Design review: an antibody Fv against a Sphingomonadales acylphosphatase

The starting design was an antibody Fv lying across a mostly helical face of an acylphosphatase from Sphingomonadales.

Target sequence: MVTQRILVSGRVQGVGFRDWVVRTAQRSGLTGWVRNVKDGRVEILVSGEDETVAKLVEGCHEGSPLARVEHVEAFSAEGEKQAKGFTKRFTA

Starting design: VH: EVKLQESGGGLVQPGGSLKLSCATSGFTIRYHEMYWVRQTPEKRLEWVAYILGVLGLKYYPDTVKGRFTISRDNAKNTLYLQMSRLKSEDTAMYYCARGELLVGLDYWGQGTTVTVSS VL: DIVLTQSPSSLSASLGDTITITCHASQNIQDYLSWYQQKPGNIPKLLIYKASNLQTGVPSRFSGSGSGTGFTLTISSLQPEDIATYYCQQDYGQTTTFGGGTKLEIK

Numbering is sequential along each chain. Binder residues are marked HC (heavy chain) or LC (light chain), and unmarked residues are the target's. All structures and effects on binding were computed, and none was measured.

R27 was surrounded by HC E33, HC Y35, HC Y50, HC L52 and the LC CDR3 loop. R23 met HC L101, HC L102, LC Y32 and LC D91. At the tip of HC CDR2, HC L55 lay against W20, T24, K55 and L56, while HC R30 formed a salt bridge with E62. This design was the first incumbent, the best so far, on which each trial was built and against which it was compared.

Trial 1. The mutations were HC L55Y + LC T95P. HC L55 had packed against W20, T24, K55 and L56, while LC T95 only grazed R27. The variant was predicted to underperform the incumbent by a wide margin. It could not be placed on the target with confidence, leaving no contacts to interpret. Tyrosine may have been too large for the leucine's site, or proline may have distorted LC CDR3.

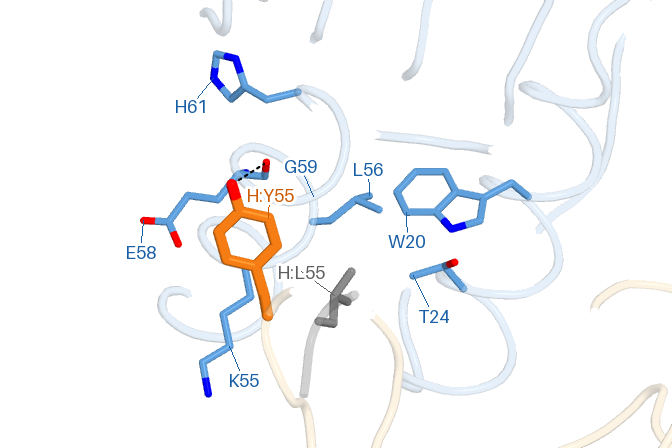
HC L55Y is shown near W20, T24, K55 and L56, with the old side chain gray, the new one orange and target residues blue. The close-ups each come from a single predicted structure, whose polar contacts are dashed; the description keeps to bonds found in a majority of the models.

Trial 2. In HC Y31R + LC D91G + LC G93S, the tyrosine had brushed E62, the aspartate had formed a salt bridge with R23 and backbone hydrogen bonds to R23 and R27, and the glycine backbone had bonded to R27. Binding was expected to be about as strong, and the incumbent stayed. HC R31 paired with E62 and LC S93 kept the backbone bond, but LC G91 retained only its backbone bond to R23. A gained charge pair may have offset a lost one.

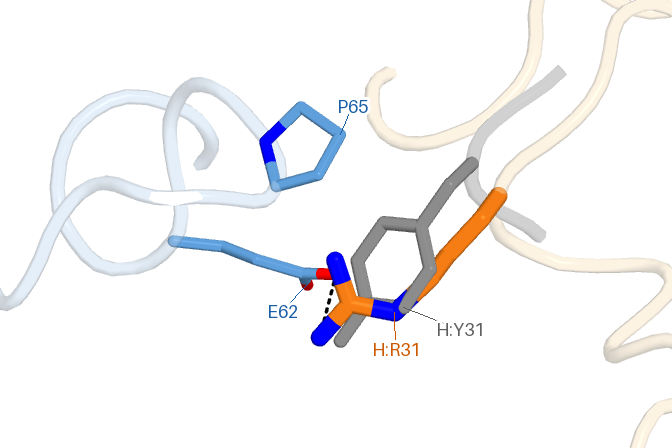
HC Y31R is shown with E62 and P65.

Trial 3. HC R30Q + HC V54F replaced an arginine paired with E62 and a valine resting on G59 and E62. The modelled interface was likely far worse than the incumbent's. HC Q30 made no lasting contact, and HC F54 touched E62 but not G59. Losing the charge pair and forcing a ring against a shallow helix surface were both plausible costs.

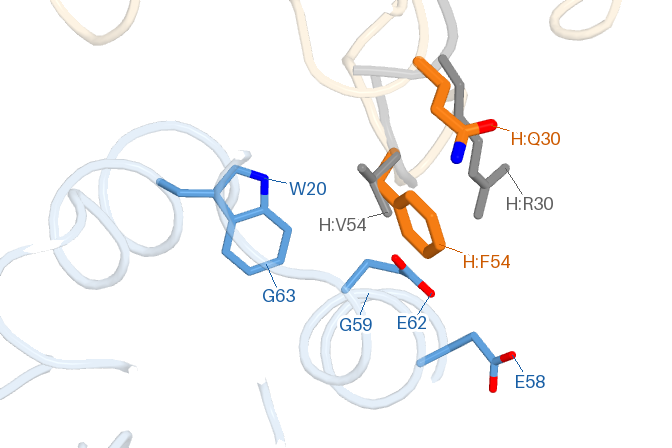
HC V54F and HC R30Q are shown with W20, G59 and E62.

Trial 4. HC L102Y + LC Q94Y changed a leucine packed against D19 and R23 and a glutamine lying along R27, S28 and G29. The complex was predicted to be much less stable. HC Y102 stayed on R23 and hydrogen-bonded to Q26 but left D19, LC Y94 made only glancing contacts, and HC L101 lost W20. The larger rings apparently fitted less closely, despite the new bond.

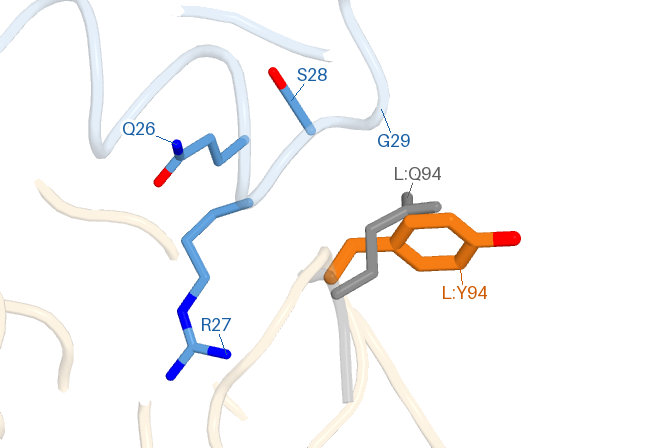
LC Q94Y is shown with Q26, R27, S28 and G29.

Trial 5. HC K58P + HC G104A altered two residues with no lasting target contact. Predicted affinity roughly equalled the incumbent's, and the pair was not kept. Neither new residue engaged the target. Both restrict the backbone more than their predecessors, which these loop positions seemed to tolerate without benefit.

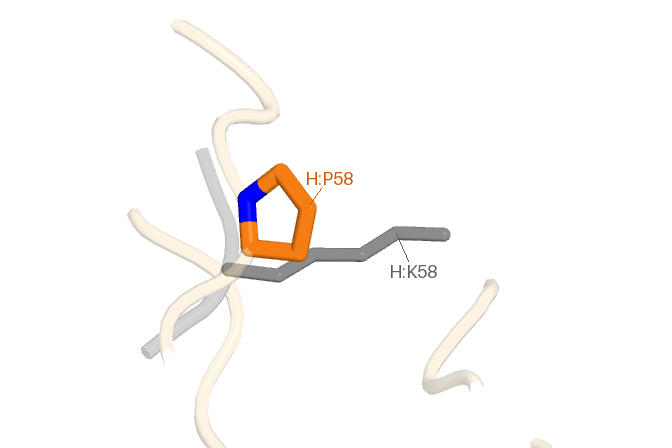
HC K58P is shown with no target residue close enough to draw.

Trial 6. HC L52V + HC L101F replaced two leucines, the first packed against R27 and the second against W20 and R23. The computed verdict was greatly reduced binding. HC V52 scarcely reached R27, and HC F101 traded W20 for Q26 and R27 while keeping R23. HC L102 and LC Y32 both lost their packing on R23, suggesting that the ring had disrupted its neighbours, although the shorter valine may also have contributed.

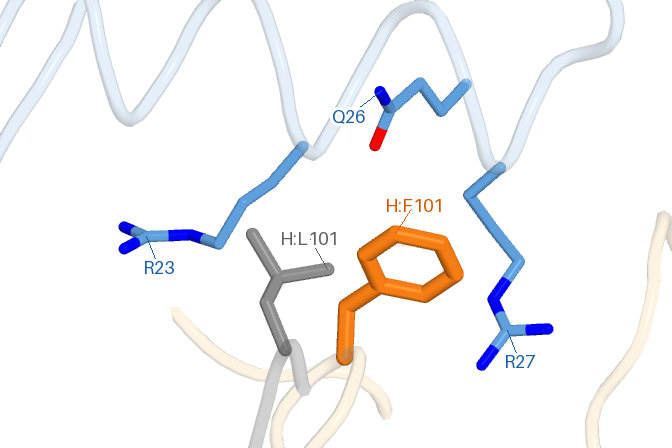
HC L101F is shown with R23, Q26 and R27, the old binder laid onto the new pose.

Trial 7. The mutations HC L52E + HC L102A removed one leucine from R27 and another from D19 and R23. In the model, this variant fell far short of the incumbent. HC E52 formed no salt bridge with R27 and only skimmed W20 and T24, while HC A102 hardly reached R23. Arginine has a hydrocarbon stem as well as a charged tip, and lost packing around both arginines was a likely cost.

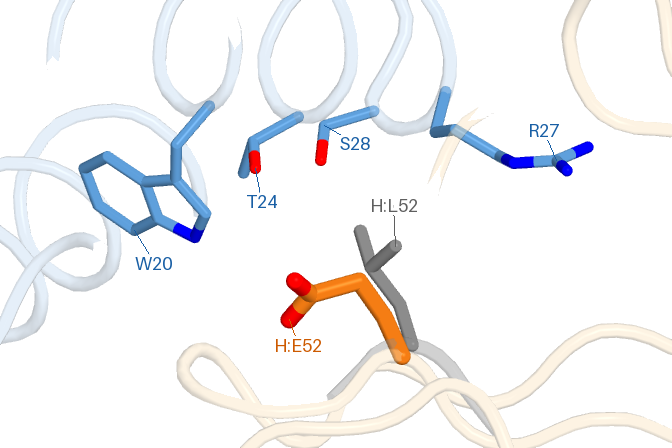
HC L52E is shown with W20, T24, R27 and S28.

Trial 8. HC Y50S + HC L52T + HC L55F changed two residues packed against R27 and the leucine on W20, T24, K55 and L56. The variant was expected to bind far less strongly. HC S50 lost contact and HC T52 barely reached R27. HC F55 left W20, extended to S28 and T52, and made a backbone bond to K55. Its wider reach seemingly could not compensate for the thinner packing around R27 and W20.

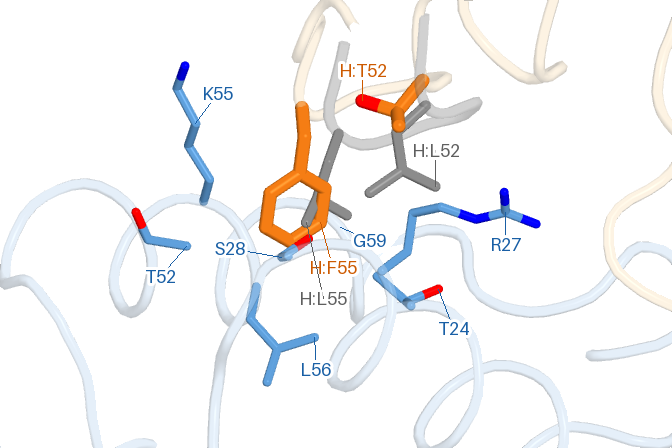
HC L55F and HC L52T are shown with T24, R27, S28, T52, K55 and L56.

Trial 9. In HC H32Y + HC E33G, the histidine had made no lasting contact and the glutamate had formed a salt bridge with R27. The modelled interface was likely better, and this variant became the incumbent. Neither new residue engaged the target, but HC Y50 gained hydrogen bonds to R27 and LC D91 gained a salt bridge with it. Removing the glutamate may have let R27 settle among other partners. That LC D91 bridge had also appeared in trials 6 to 8, so it was insufficient by itself.

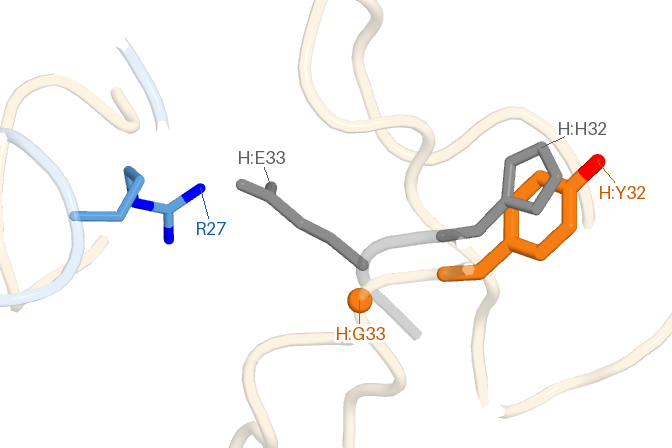
HC E33G and HC H32Y are shown with R27.

Trial 10. HC Y31R + HC G53E + HC E100D changed the tyrosine brushing E62 and two residues without lasting contacts. The complex was predicted to be more stable, and all three mutations entered the incumbent. HC R31 packed against E62 and formed a salt bridge with it, while HC E53 and HC D100 made no steady contact. HC L101 gained a backbone bond to R23, though HC L102 lost its packing there. The charge pair plausibly helped, this time with LC D91 intact, but it was never tested alone.

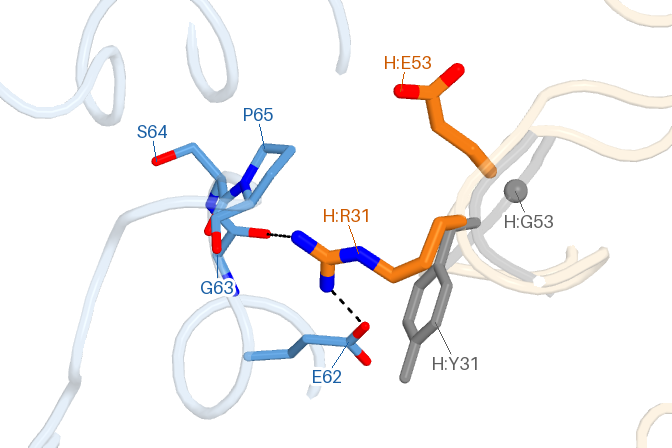
HC Y31R and HC G53E are shown with E62, G63, S64 and P65.

Trial 11. HC Y50R + HC L55Y replaced the tyrosine that packed against and hydrogen-bonded to R27, and the leucine on W20, T24, K55 and L56. Computed affinity trailed the incumbent's by a long way. HC R50 put a positive charge beside R27, probably repelling it, even though HC E53 now paired with R27. HC Y55 left W20, as phenylalanine had, and HC V54 lost W20, G59 and E62, suggesting a displaced loop tip.

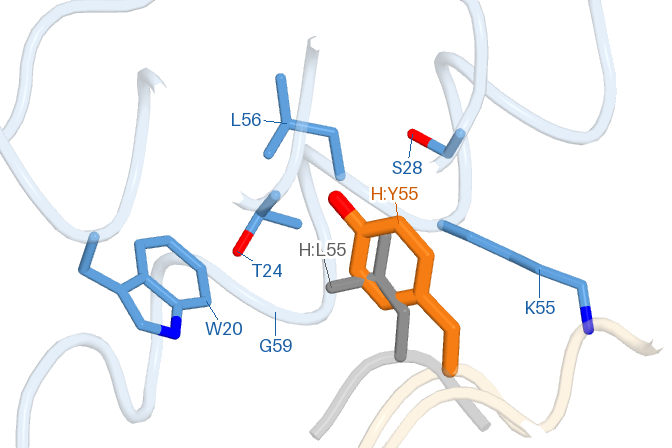
HC L55Y is shown with W20, T24, S28, K55 and L56.

Trial 12. HC Y50F + HC L101R removed the hydroxyl bonded to R27 and changed the leucine that packed against W20 and R23, with a backbone bond to the latter. The predicted verdict was sharply reduced binding. HC F50 kept its packing but lost the hydrogen bond, and HC R101 only grazed R23. A positive side chain probably suited R23's surroundings poorly, though the two costs could not be separated.

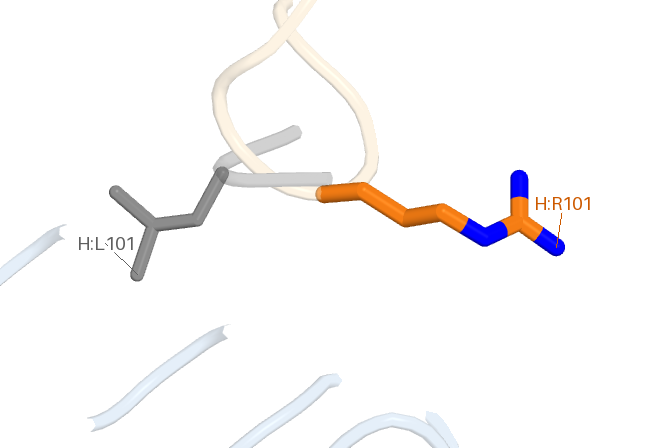
HC L101R is shown with the old binder laid onto the new pose and no target residue close enough to draw.

Trial 13. In HC Y59W + HC L101E + LC Q30H, the tyrosine had lightly touched R27 and S28, the leucine had covered W20 and R23, and the glutamine had grazed Q26. The variant was predicted to underperform the incumbent badly. HC W59 bonded to the R27 backbone and packed against S28, while LC H30 lost contact. HC E101 touched R23 without a salt bridge and left W20. With either charge faring poorly here, nonpolar fit seemed to matter more.

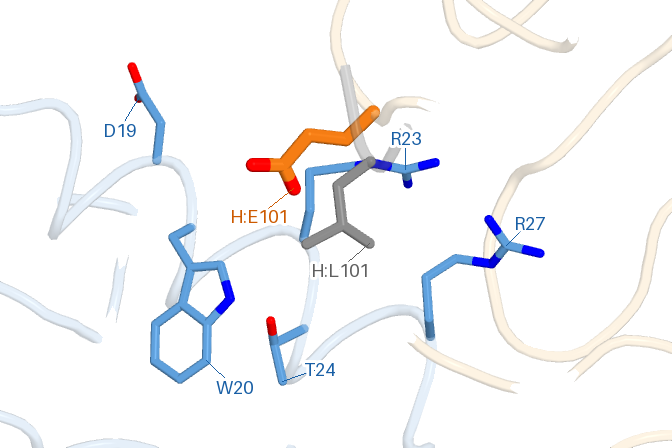
HC L101E is shown with D19, W20, R23 and R27.

Trial 14. LC Y32H + LC D91E changed a tyrosine that packed against R23 and bonded to Q26, and an aspartate bridging R23 and R27. Binding was expected to be about as strong, so the incumbent stayed. LC H32 packed against and hydrogen-bonded to R23, while LC E91 kept a salt bridge only with R27. Retaining a ring and an acid apparently preserved enough, even though HC L101 lost W20.

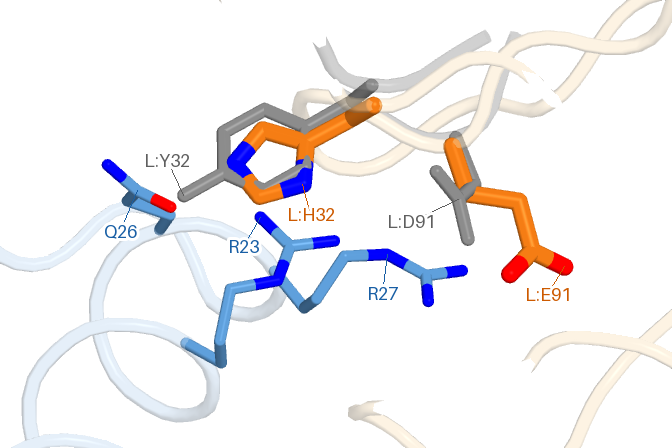
LC D91E and LC Y32H are shown with R23, Q26 and R27.

Trial 15. HC Y35L + LC Y32A replaced two tyrosines, one hydrogen-bonded to R27 and the other engaging R23 and Q26. The modelled interface was likely much worse. HC L35 lost contact, LC A32 hardly touched R23, and the backbone bonds from LC D91 and LC Y92 to R23 disappeared. Since histidine had been tolerated, a ring at LC 32 may hold R23 in place, though the lost R27 bond could also have mattered.

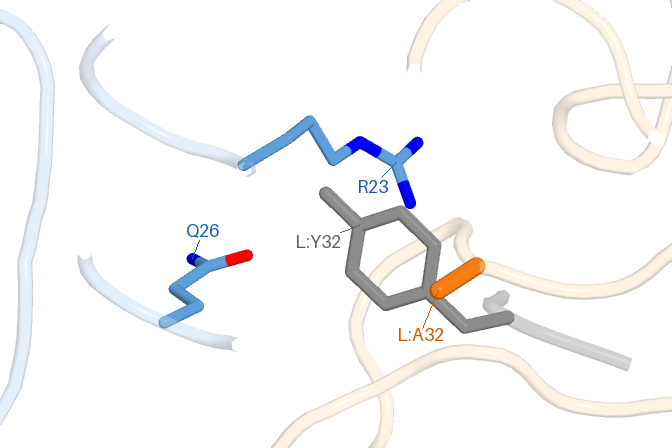
LC Y32A is shown with R23 and Q26.

Trial 16. LC Y92Q + LC G93P altered residues whose backbones bonded to R23 and R27, respectively. The complex was predicted to be far less stable. Both bonds vanished and HC L101 lost W20, despite a new salt bridge between HC D100 and R23. Serine had preserved the bond at LC 93, so proline's constrained backbone may have reshaped the loop.

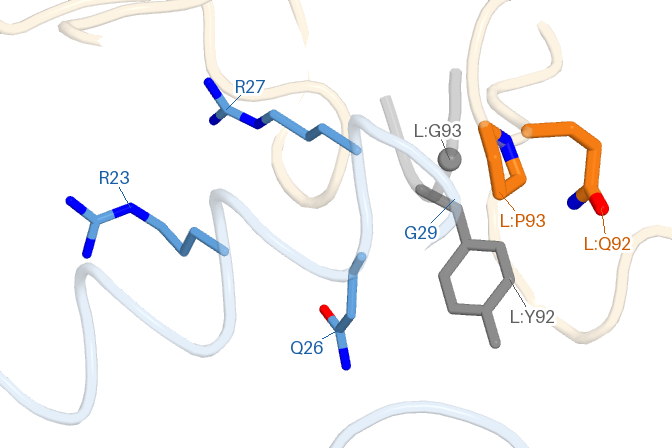
LC G93P and LC Y92Q are shown with R23, Q26, R27 and G29.

Trial 17. HC G99A + HC L105I changed two residues flanking the HC CDR3 tip, neither in lasting contact with the target. Predicted affinity exceeded the incumbent's, and the pair was carried forward. The new residues also stayed off the target, but HC L102 packed against D19 and R23 again and HC E53 hydrogen-bonded to W20, while HC L101 lost its backbone bond to R23. Better support for the loop was a possible, indirect cause.

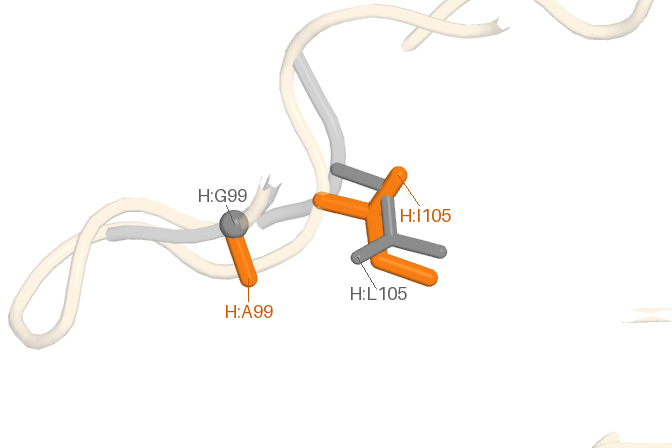
HC G99A and HC L105I are shown with no target residue close enough to draw.

Trial 18. HC R30I + HC L101K replaced the arginine paired with E62 and the leucine on W20 and R23. The computed verdict was reduced binding, and the incumbent stayed. HC I30 lost contact and HC K101 only brushed R23 and P65. HC L102 also left D19, and LC D91 lost its bridge to R27. As before at these positions, a lost charge pair and lost nonpolar packing were the likely costs.

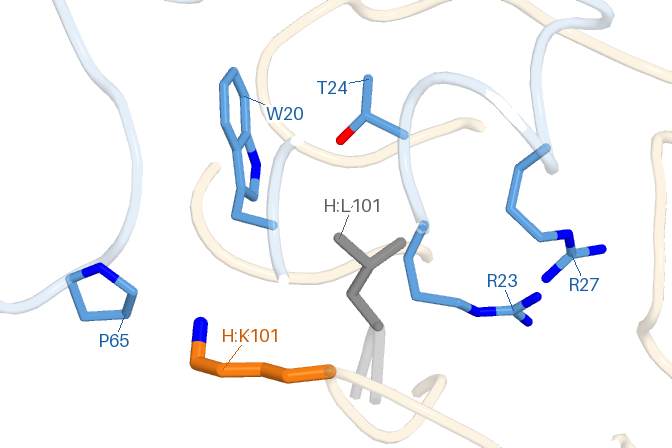
HC L101K is shown with W20, R23, R27 and P65.

The best design was that of trial 17, carrying HC Y31R + H32Y + E33G + G53E + G99A + E100D + L105I and an unchanged LC. Its interface was modelled with confidence, and it was predicted to bind far better than the start.

Final design: VH: EVKLQESGGGLVQPGGSLKLSCATSGFTIRRYGMYWVRQTPEKRLEWVAYILEVLGLKYYPDTVKGRFTISRDNAKNTLYLQMSRLKSEDTAMYYCARADLLVGIDYWGQGTTVTVSS VL: DIVLTQSPSSLSASLGDTITITCHASQNIQDYLSWYQQKPGNIPKLLIYKASNLQTGVPSRFSGSGSGTGFTLTISSLQPEDIATYYCQQDYGQTTTFGGGTKLEIK

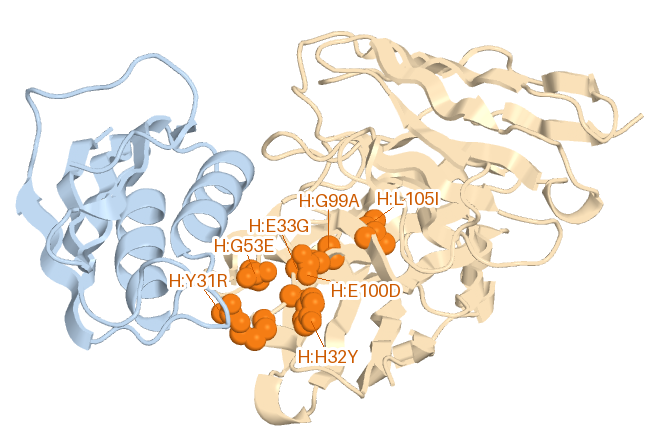
The whole final complex is shown with the target pale blue, the binder pale orange and side chains that differ from the start as orange spheres.

The predictions favored enclosing R23 and R27 with both packing and hydrogen bonds. For R27 that meant tyrosines at HC 35 and 50, leucine at HC 52 and the LC G93 backbone. For R23 it meant leucines at HC 101 and 102, a ring at LC 32 and the LC CDR3 backbone. LC D91 paired with both arginines, although variants that changed it held level. W20 was best served by aliphatic residues at HC 54, 55 and 101, with a hydrogen bond from HC E53, and E62 by arginines at HC 30 and 31.

The predictions disfavored variants with aromatic rings in place of those aliphatic residues, smaller side chains at HC 50, 52 or 102, charges at HC 50 or 101, or proline at LC 93 or 95. Mutations always came in groups, so each preference remains an inference. Overall, the models favored keeping the close-fitting core, complementing E62 at the rim and adjusting the residues that support the loops.